Biochemist: The target is a DUF2513 domain-containing protein from Flavobacteriales: MENLNKKWDALIKKLEKQFDDEMTLKGILYLIGIQELNFESYRFSREEKLDVLHVATCKVLCSFGYYKFDSIDEDGWPHFTELKAVKNLTENQQGLLMQEAILKYLA

The starting nanobody, numbered sequentially along its chain, is: EVQLLESGGGLVQPGGSLRLSCAASGFTFRDSLMSWVRQAPGKGPEWVSGIWGRTGAIYYARSVEGRFTISRDNSKNTLYLQMNSLRAEDTAVYYCAKTSHWLYPYSVSAVEHRGQGTLVTVSS

Backbone model:
């Protein structure tokens, strides 16, 4: 917990300097999702941004055994198979898991 | 304006089946994370199932997994819930919902809009 907090704070400071803007968990996941999608354009509807975040969530959790990449559909969206239930975690537990997963993904 | 109109509820015996439908309008249905929520008489609301817009991922509450099937038809802007092996504990008003929580969409607190609901009664 203490080590996670220090690593996370360091990542946030690094990214805020790099992008000259406030960085949040949601913002970092969105950037990861855009990178994973690799579309020619990233103009997404408000609703589609939820899917971008979901792609990022699935991708970073793959190495933790929660998801497995399955396929990419005709519109270029990746699909993942759930291997372990994320929904059984509390919202706080999911937030901490996401921090750990992002740190590993960007390491 | 977001509109969600549920239908297909009714009286059914234990072990029976029902298919609920939800006609959606006023938003881009294909892009939207949609869910079913239910509320039993005198109880708090309970998230039942969800389906993502573009990624198509599907999730179920443990209480209905294996018995209920969520699906969508984007050409008709319609969300479905096929309910099989119904039990008395499934008796509730079922609501179609548009969901917006990015991290934890598996709860009633994630519901942005919902319809008026359709009553399902499972009784002998």
């Amino acid at each position: 917990m203490e080590n996670l907090n220090k690593k996370w704070d360091a990542l946030i400071k690094k990214l805020e300097k790099q992008f000259d803007d406030e960085m949040t968990l949601k913002g970092i996941l969105y950037l990861i999702g855009i990178q994973e999608l690799n579309f020619e354009s990233y103009r997404f509807s408000r609703e589609e941004k939820l899917d971008v975040l979901h792609v990022a969530t699935c991708k970073v959790l793959c190495s933790f055994g929660y998801y497995k990449f399955d396929s990419i559909d005709e519109d270029g969206w990746p699909h993942f198979t759930e291997l372990k239930a994320v929904k059984n975690l509390t919202e706080n537990q999911q937030g901490l898991l996401m921090q750990e997963a992002i740190l590993k993904y960007l390491a | 304006e977001v509109q969600l109109l549920e239908s297909g509820g009714g009286l059914v015996q234990p072990g029976g089946s029902l298919r609920l439908s939800c006609a959606a309008s006023g938003f881009t249905f294909r892009d939207s994370l949609m869910s079913w929520v239910r509320q039993a008489p005198g109880k708090g609301p309970e998230w039942v199932s969800g389906i993502w817009g573009r990624t198509g991922a599907i999730y179920y509450a443990r209480s209905v997994e294996g018995r209920f099937t969520i699906s969508r038809d984007n050409s008709k802007n319609t969300l479905y819930l096929q309910m099989n092996s119904l039990r008395a504990e499934d008796t509730a008003v079922y609501y179609c919902a548009k969901t917006s929580h990015w991290l934890y969409p598996y709860s009633v607190s994630a519901v942005e809009h919902r319809g008026q609901g359709t009553l399902v009664t499972v009784s002998s």

Structural biologist: All structures and binding outcomes here are computed, not measured.

Biochemist: The first candidate carries Ser32→His, Tyr59→Phe and Lys98→Thr, one in each CDR. Ser32 grazes target Glu47, Lys98 salt-bridges that glutamate, and Tyr59 hydrogen-bonds to target His54 and Tyr67. Gain, loss or neutral?

Structural biologist: A large predicted loss, with no reliable binding pose. Losing those polar contacts may matter, but no single substitution can be blamed.

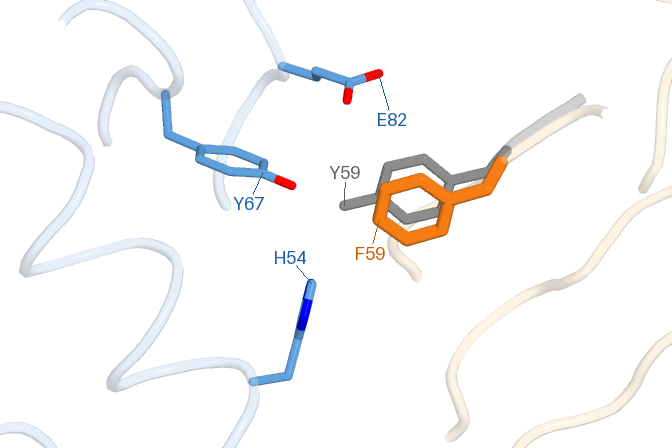
Tyr59→Phe near target His54, Tyr67 and Glu82, with the old side chain gray, the new one orange and target residues blue. In every panel, a dashed line is a polar contact in that particular model; the text follows the consensus of the predictions, so the two can differ.

Biochemist: Gly53 in CDR2 brushes target Asp51. Your call on Gly53→His: keep, cut or indifferent?

Structural biologist: Cut; predicted binding is far worse, and no convincing complex forms. There may be little room for a ring.

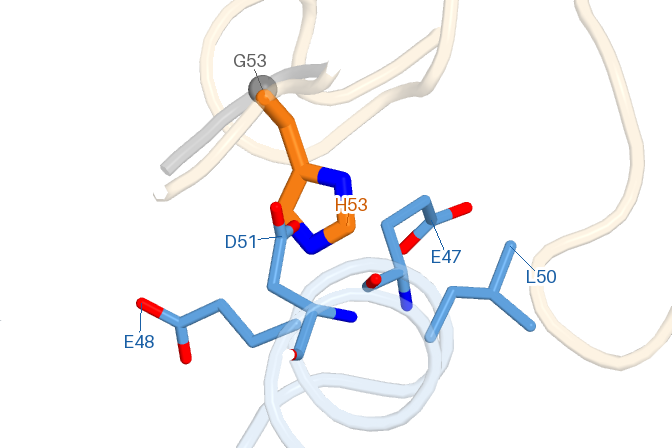
Gly53→His overlaid on the parent's pose, near target Glu47, Glu48, Leu50 and Asp51.

Biochemist: In CDR2, Arg54 salt-bridges target Glu48 and Asp75, and Ala57 grazes target His54. CDR3's His101 hydrogen-bonds to target Glu91. Do Arg54→Met, Ala57→Leu and His101→Ile hurt?

Structural biologist: Yes, severely in the prediction, which leaves placement uncertain. Hydrophobic replacements probably suit those acidic partners poorly.

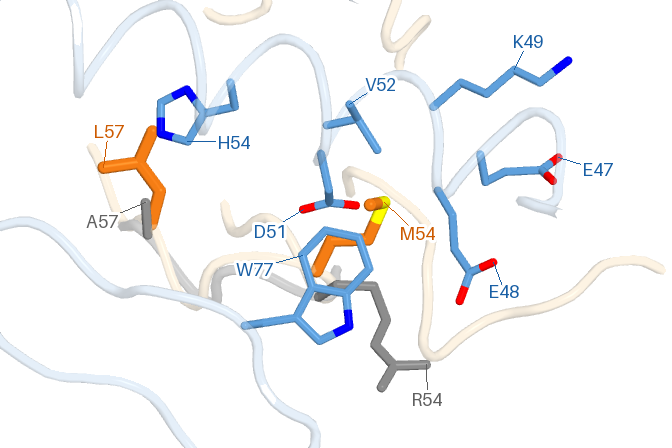
Arg54→Met and Ala57→Leu overlaid on the parent's pose, near target Glu48, Asp51, His54 and Trp77.

Biochemist: Back at Gly53, beside target Asp51, how would you label Gly53→Asn?

Structural biologist: A large predicted loss, without a dependable pose. Crowding could again be responsible, or the loop may need glycine's flexibility.

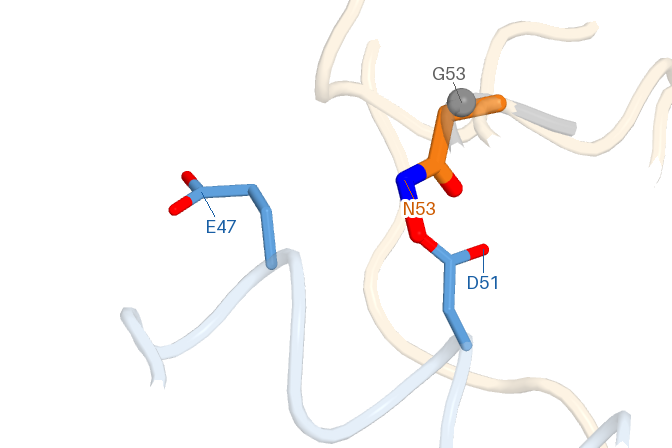
Gly53→Asn near target Glu47 and Asp51.

Biochemist: CDR1's Asp31 hydrogen-bonds to target Ser45 and rests against target Glu48, a like charge. Keep or cut Asp31→Asn?

Structural biologist: Cut; modelled binding falls sharply and the pose becomes uncertain. Removing repulsion sounds helpful, so the contacts don't explain this.

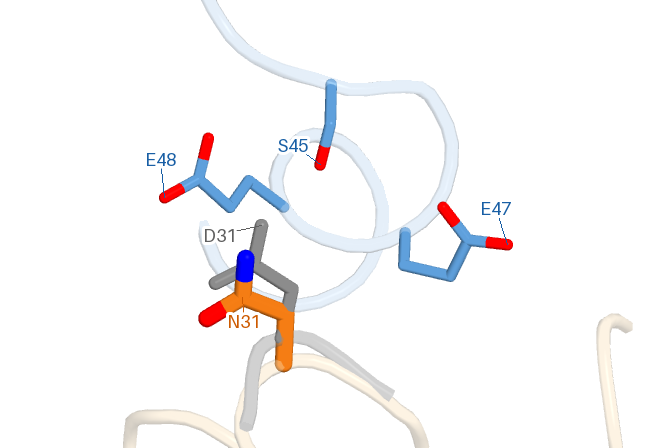
Asp31→Asn near target Ser45, Glu47 and Glu48.

Biochemist: CDR2's Trp52 lies against target Leu50, Asp51 and His54. Does Trp52→Phe hurt?

Structural biologist: No, it greatly helps predicted binding, and this becomes the parent sequence. Phenylalanine keeps those partners. Binder Leu33 gains target Leu50, binder Leu103 gains target Met98, and binder Tyr104 shifts its packing from target Glu91 to Val86. The smaller ring may let neighboring loops settle closer.

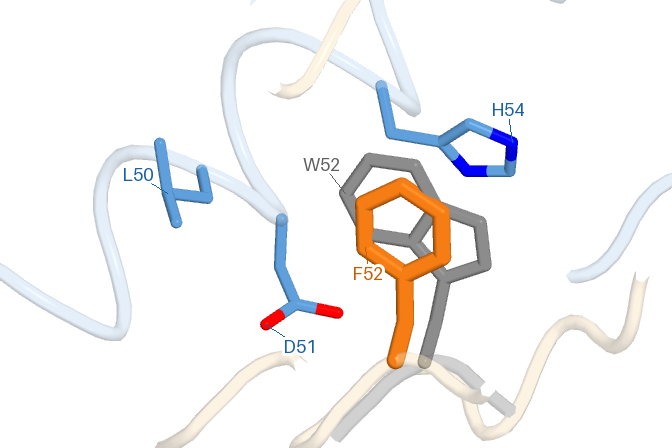
Trp52→Phe near target Leu50, Asp51 and His54.

Biochemist: Binder Tyr59 still hydrogen-bonds to target His54 and Tyr67. Is Tyr59→Phe alone a gain, a loss or neutral?

Structural biologist: A predicted loss. The ring still meets target His54, now joined by binder Ala57, but the hydrogen bonds vanish, suggesting the hydroxyl matters.

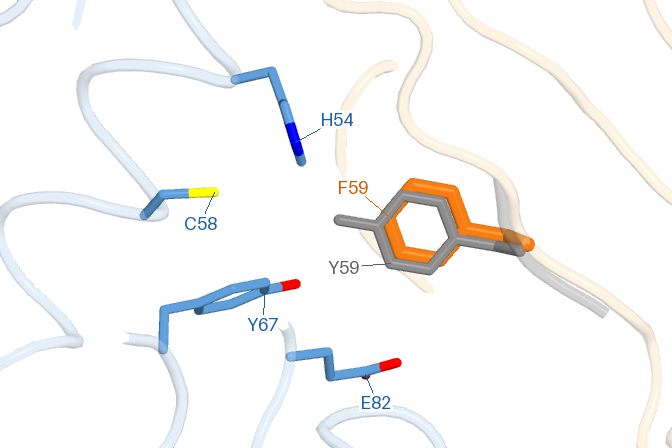
Tyr59→Phe near target His54, Cys58, Tyr67 and Glu82.

Biochemist: Binder Asp31 contacts target Ser45 and Glu48, binder Ser32 skims target Glu47, and CDR3's Tyr106 now lacks a steady partner. Your call on Asp31→Arg, Ser32→His and Tyr106→Lys?

Structural biologist: Cut; expected binding is much poorer, with no clear docking. Larger CDR1 residues may fit badly despite the nearby negative charge.

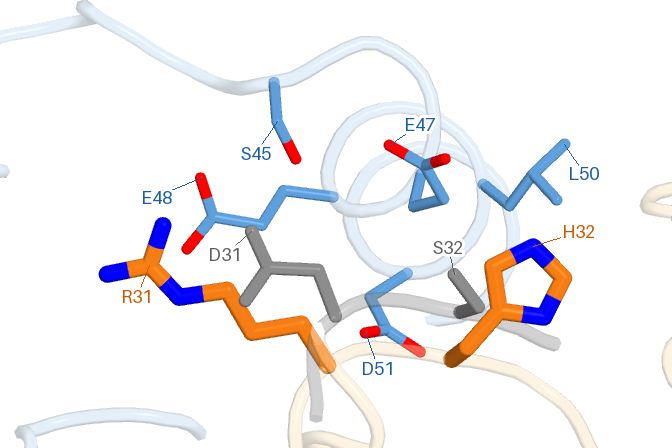
Asp31→Arg and Ser32→His near target Ser45, Glu47 and Glu48.

Biochemist: Does Ser32→Ala, at that light contact with target Glu47, hurt?

Structural biologist: No, predicted binding is essentially unchanged, and the parent sequence stays. Alanine makes the same glancing contact, so the hydroxyl seems dispensable.

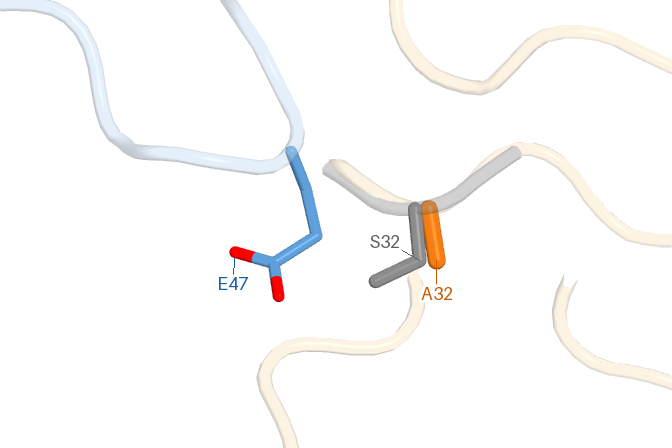
Ser32→Ala near target Glu47.

Biochemist: Binder Asp31 bonds to target Ser45, CDR1's Leu33 leans on target Leu50, and binder Tyr106 has no lasting contact. How do you label Asp31→Asn, Leu33→Gly and Tyr106→Asn?

Structural biologist: A large computed loss. Asn31 keeps target Glu48 but loses Ser45, Gly33 loses Leu50, and Asn106 only grazes target Lys87. Binder Leu103 also leaves target Met98. Weakened CDR1 contacts plausibly contribute.

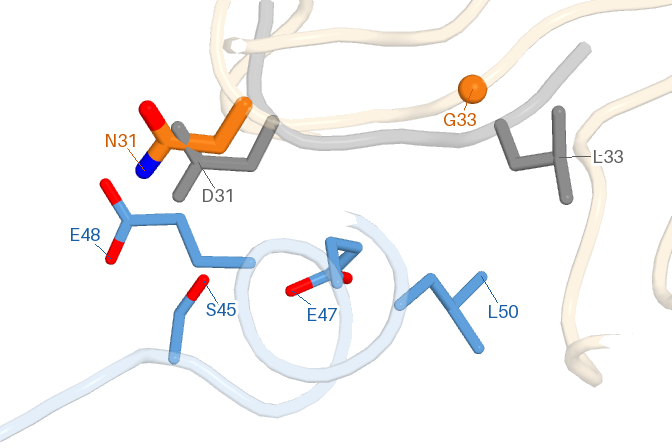
Asp31→Asn and Leu33→Gly near target Ser45, Glu48 and Leu50.

Biochemist: Binder Phe52 meets target Leu50, Asp51 and His54. In CDR3, Ser100 brushes target Leu50 and Tyr104 contacts target Val86. Keep or cut Phe52→Val, Ser100→Thr and Tyr104→Val?

Structural biologist: Cut; predicted binding drops steeply, without a trustworthy pose. Valines probably cannot fill the space the rings occupy.

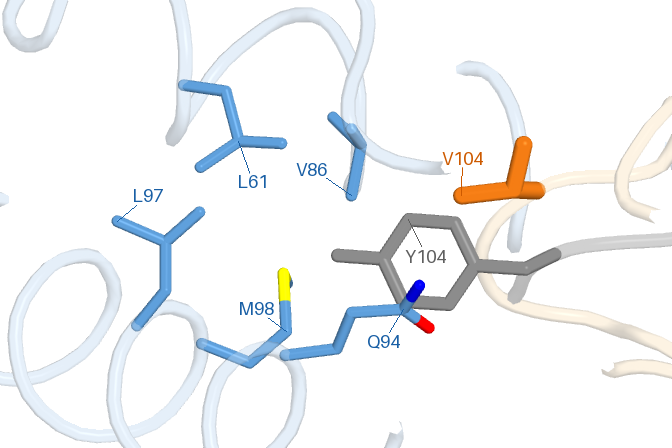
Tyr104→Val near target Val86, Gln94 and Met98.

Biochemist: CDR2's Gly56 and CDR3's Pro105 and Tyr106 have no steady target contacts. Do Gly56→Arg, Pro105→Phe and Tyr106→Asp hurt?

Structural biologist: No, they help modelled binding, and all enter the parent sequence. Only Asp106 reaches the target, lightly, at Lys87. Framework Trp47 gains packing against that lysine, while binder Glu65 loses its salt bridge there. Binder Tyr104 trades target Val86 for packing and a backbone hydrogen bond at Glu91, and binder Phe52 loses target Leu50. The benefit may come indirectly, through loop rearrangement.

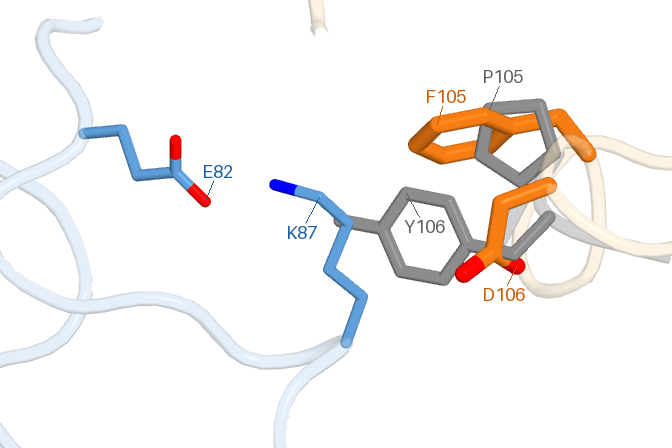
Tyr106→Asp and Pro105→Phe near target Glu82 and Lys87.

Biochemist: Binder Ser32 skims target Glu47, and CDR2's Thr55 hydrogen-bonds to target Asp51 and His79. CDR3's Trp102 nestles among target Lys26, Leu29, Leu50 and Leu53, bonding to Thr57. Are Ser32→Asp, Thr55→Asn and Trp102→Tyr a gain, a loss or neutral?

Structural biologist: A large predicted loss, with no settled pose. Tyrosine may underfill tryptophan's site, and aspartate may repel target Glu47.

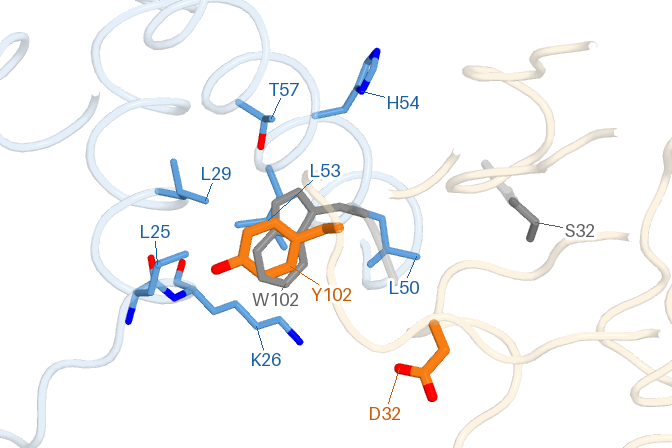
Trp102→Tyr and Ser32→Asp, with target Lys26, Leu29, Leu50, Leu53 and Thr57.

Biochemist: Binder Phe52 now rests on target Asp51 and His54. Your call on Phe52→Ala?

Structural biologist: Cut; computed binding is far weaker and placement unreliable. Phenylalanine seems to fit where alanine is too small and tryptophan too bulky.

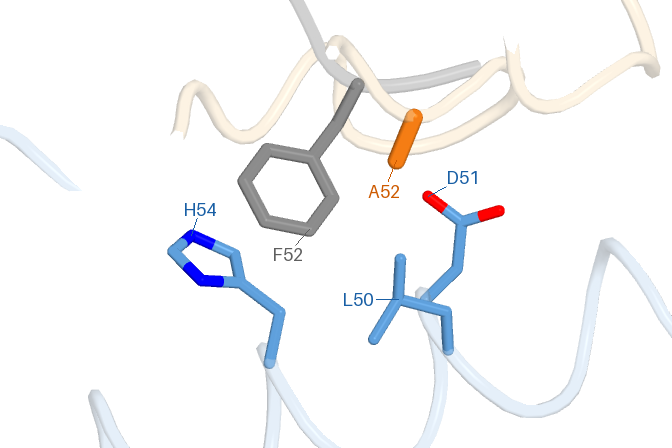
Phe52→Ala near target Leu50, Asp51 and His54.

Biochemist: Beside that phenylalanine, Gly53 grazes target Asp51, and binder Arg54 contacts target Glu48, Asp51 and Trp77. Do Phe52→Trp, Gly53→Ser and Arg54→Lys hurt?

Structural biologist: Yes, predicted binding suffers greatly. Yet Lys54 keeps arginine's contacts, Ser53 hydrogen-bonds to target Asp51, and Trp52 reaches target Leu50. Binder Leu33 and Trp47 lose their packing, and Thr55 swaps a hydrogen bond from target Asp51 to His54, so the added bulk may displace neighbors.

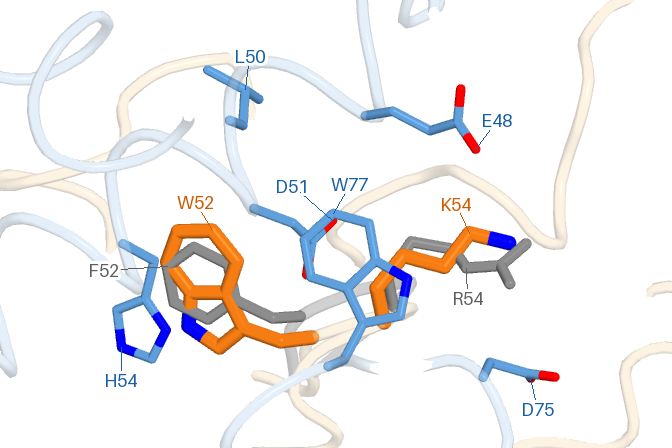
Arg54→Lys and Phe52→Trp near target Glu48, Leu50, Asp51 and Trp77.

Biochemist: In CDR3, His101 brushes target Leu50, Tyr104 engages target Glu91 and Gln94, and the binder's Val108 has no steady partner. Your label for His101→Asp, Tyr104→Phe and Val108→Ile?

Structural biologist: A predicted loss, despite new salt bridges from Asp101 to target Lys26 and binder Arg30 to target Asp75. Phe104 keeps Gln94 but loses Glu91, and binder Trp47, Arg54 and Tyr59 shed some packing. The missing hydroxyl may contribute.

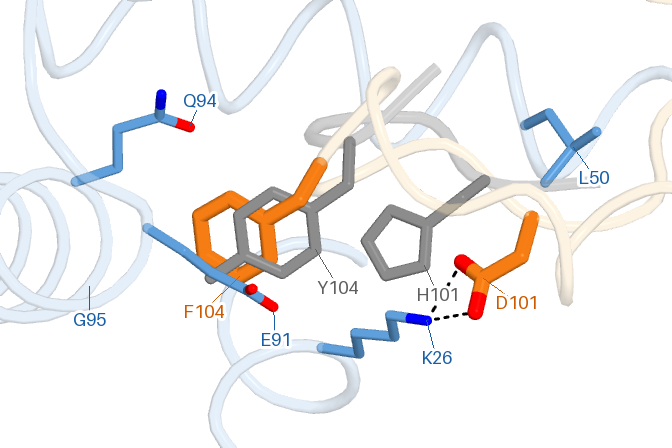
Tyr104→Phe and His101→Asp near target Lys26, Glu91 and Gln94.

Biochemist: Binder Thr55 bonds to target Asp51 and His79. In CDR3, Lys98 pairs with target Glu47 near Arg46, and the binder's Ser107 grazes target Glu91. Keep or cut Thr55→Tyr, Lys98→Arg and Ser107→Arg?

Structural biologist: Cut; expected binding is much worse, with no credible complex. These larger side chains may crowd the polar contacts.

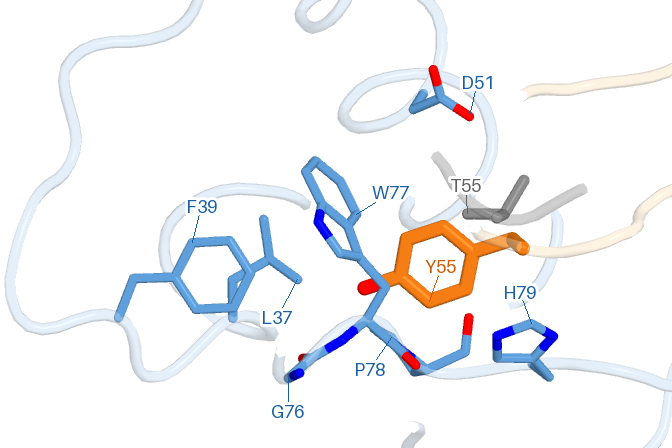
Thr55→Tyr overlaid on the parent's pose, near target Asp51, Trp77 and His79.

Biochemist: Binder Gly53 and Ser100 skim target Asp51 and Leu50, respectively, and binder Lys98 bridges to target Glu47. Do Gly53→Tyr, Lys98→Tyr and Ser100→Arg hurt?

Structural biologist: Yes, heavily in the prediction, and the pose is unresolved. Crowding and removal of the salt bridge are plausible causes.

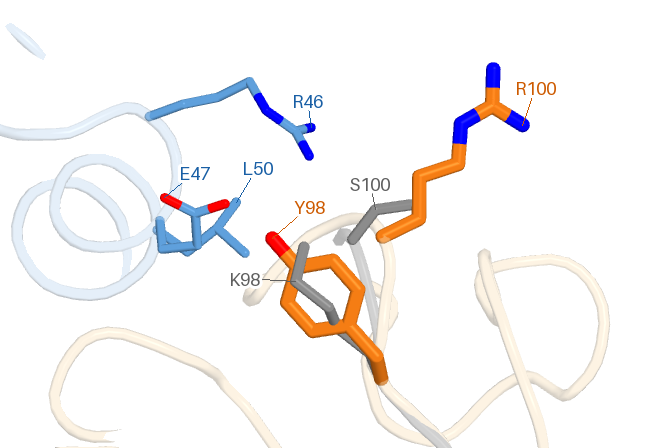
Lys98→Tyr and Ser100→Arg overlaid on the parent's pose, near target Arg46, Glu47 and Leu50.

Biochemist: Which candidate is best overall?

Structural biologist: The one carrying Trp52→Phe, Gly56→Arg, Pro105→Phe and Tyr106→Asp, with a confidently modelled interface and far better predicted binding than the start: EVQLLESGGGLVQPGGSLRLSCAASGFTFRDSLMSWVRQAPGKGPEWVSGIFGRTRAIYYARSVEGRFTISRDNSKNTLYLQMNSLRAEDTAVYYCAKTSHWLYFDSVSAVEHRGQGTLVTVSS

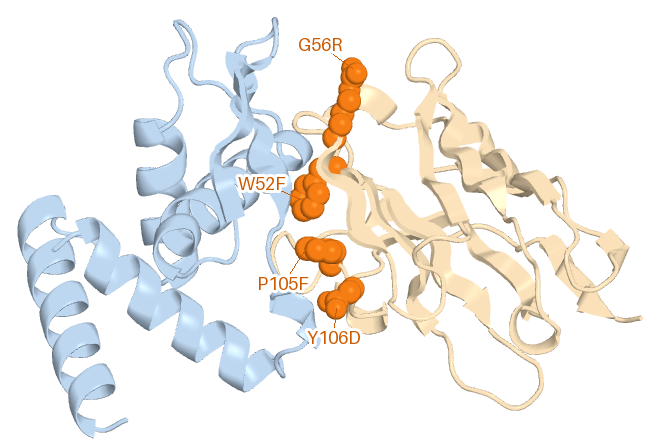
The final complex, with the target pale blue, the binder pale orange and side chains differing from the start as orange spheres.

Biochemist: What does this target want from a binder?

Structural biologist: Single substitutions show that the predictions favor a medium-sized ring at binder position 52, glycine at 53, aspartate at 31, and Tyr59's hydroxyl facing target His54 and Tyr67. Binder position 32 tolerates alanine.

Less directly, they favor positive Arg54 and Lys98 against the target's Glu48 and Glu47, and small, polar Thr55 against its Asp51. The binder's Leu33, Trp102 and Leu103 cover hydrophobic patches, while its Tyr104 bonds to the target backbone. Arg56, Phe105 and Asp106 in the binder are supported only as a set.

The predictions argue against crowding position 53, shrinking the contacting rings to small aliphatic groups, or giving up existing packing and hydrogen bonds for new salt bridges.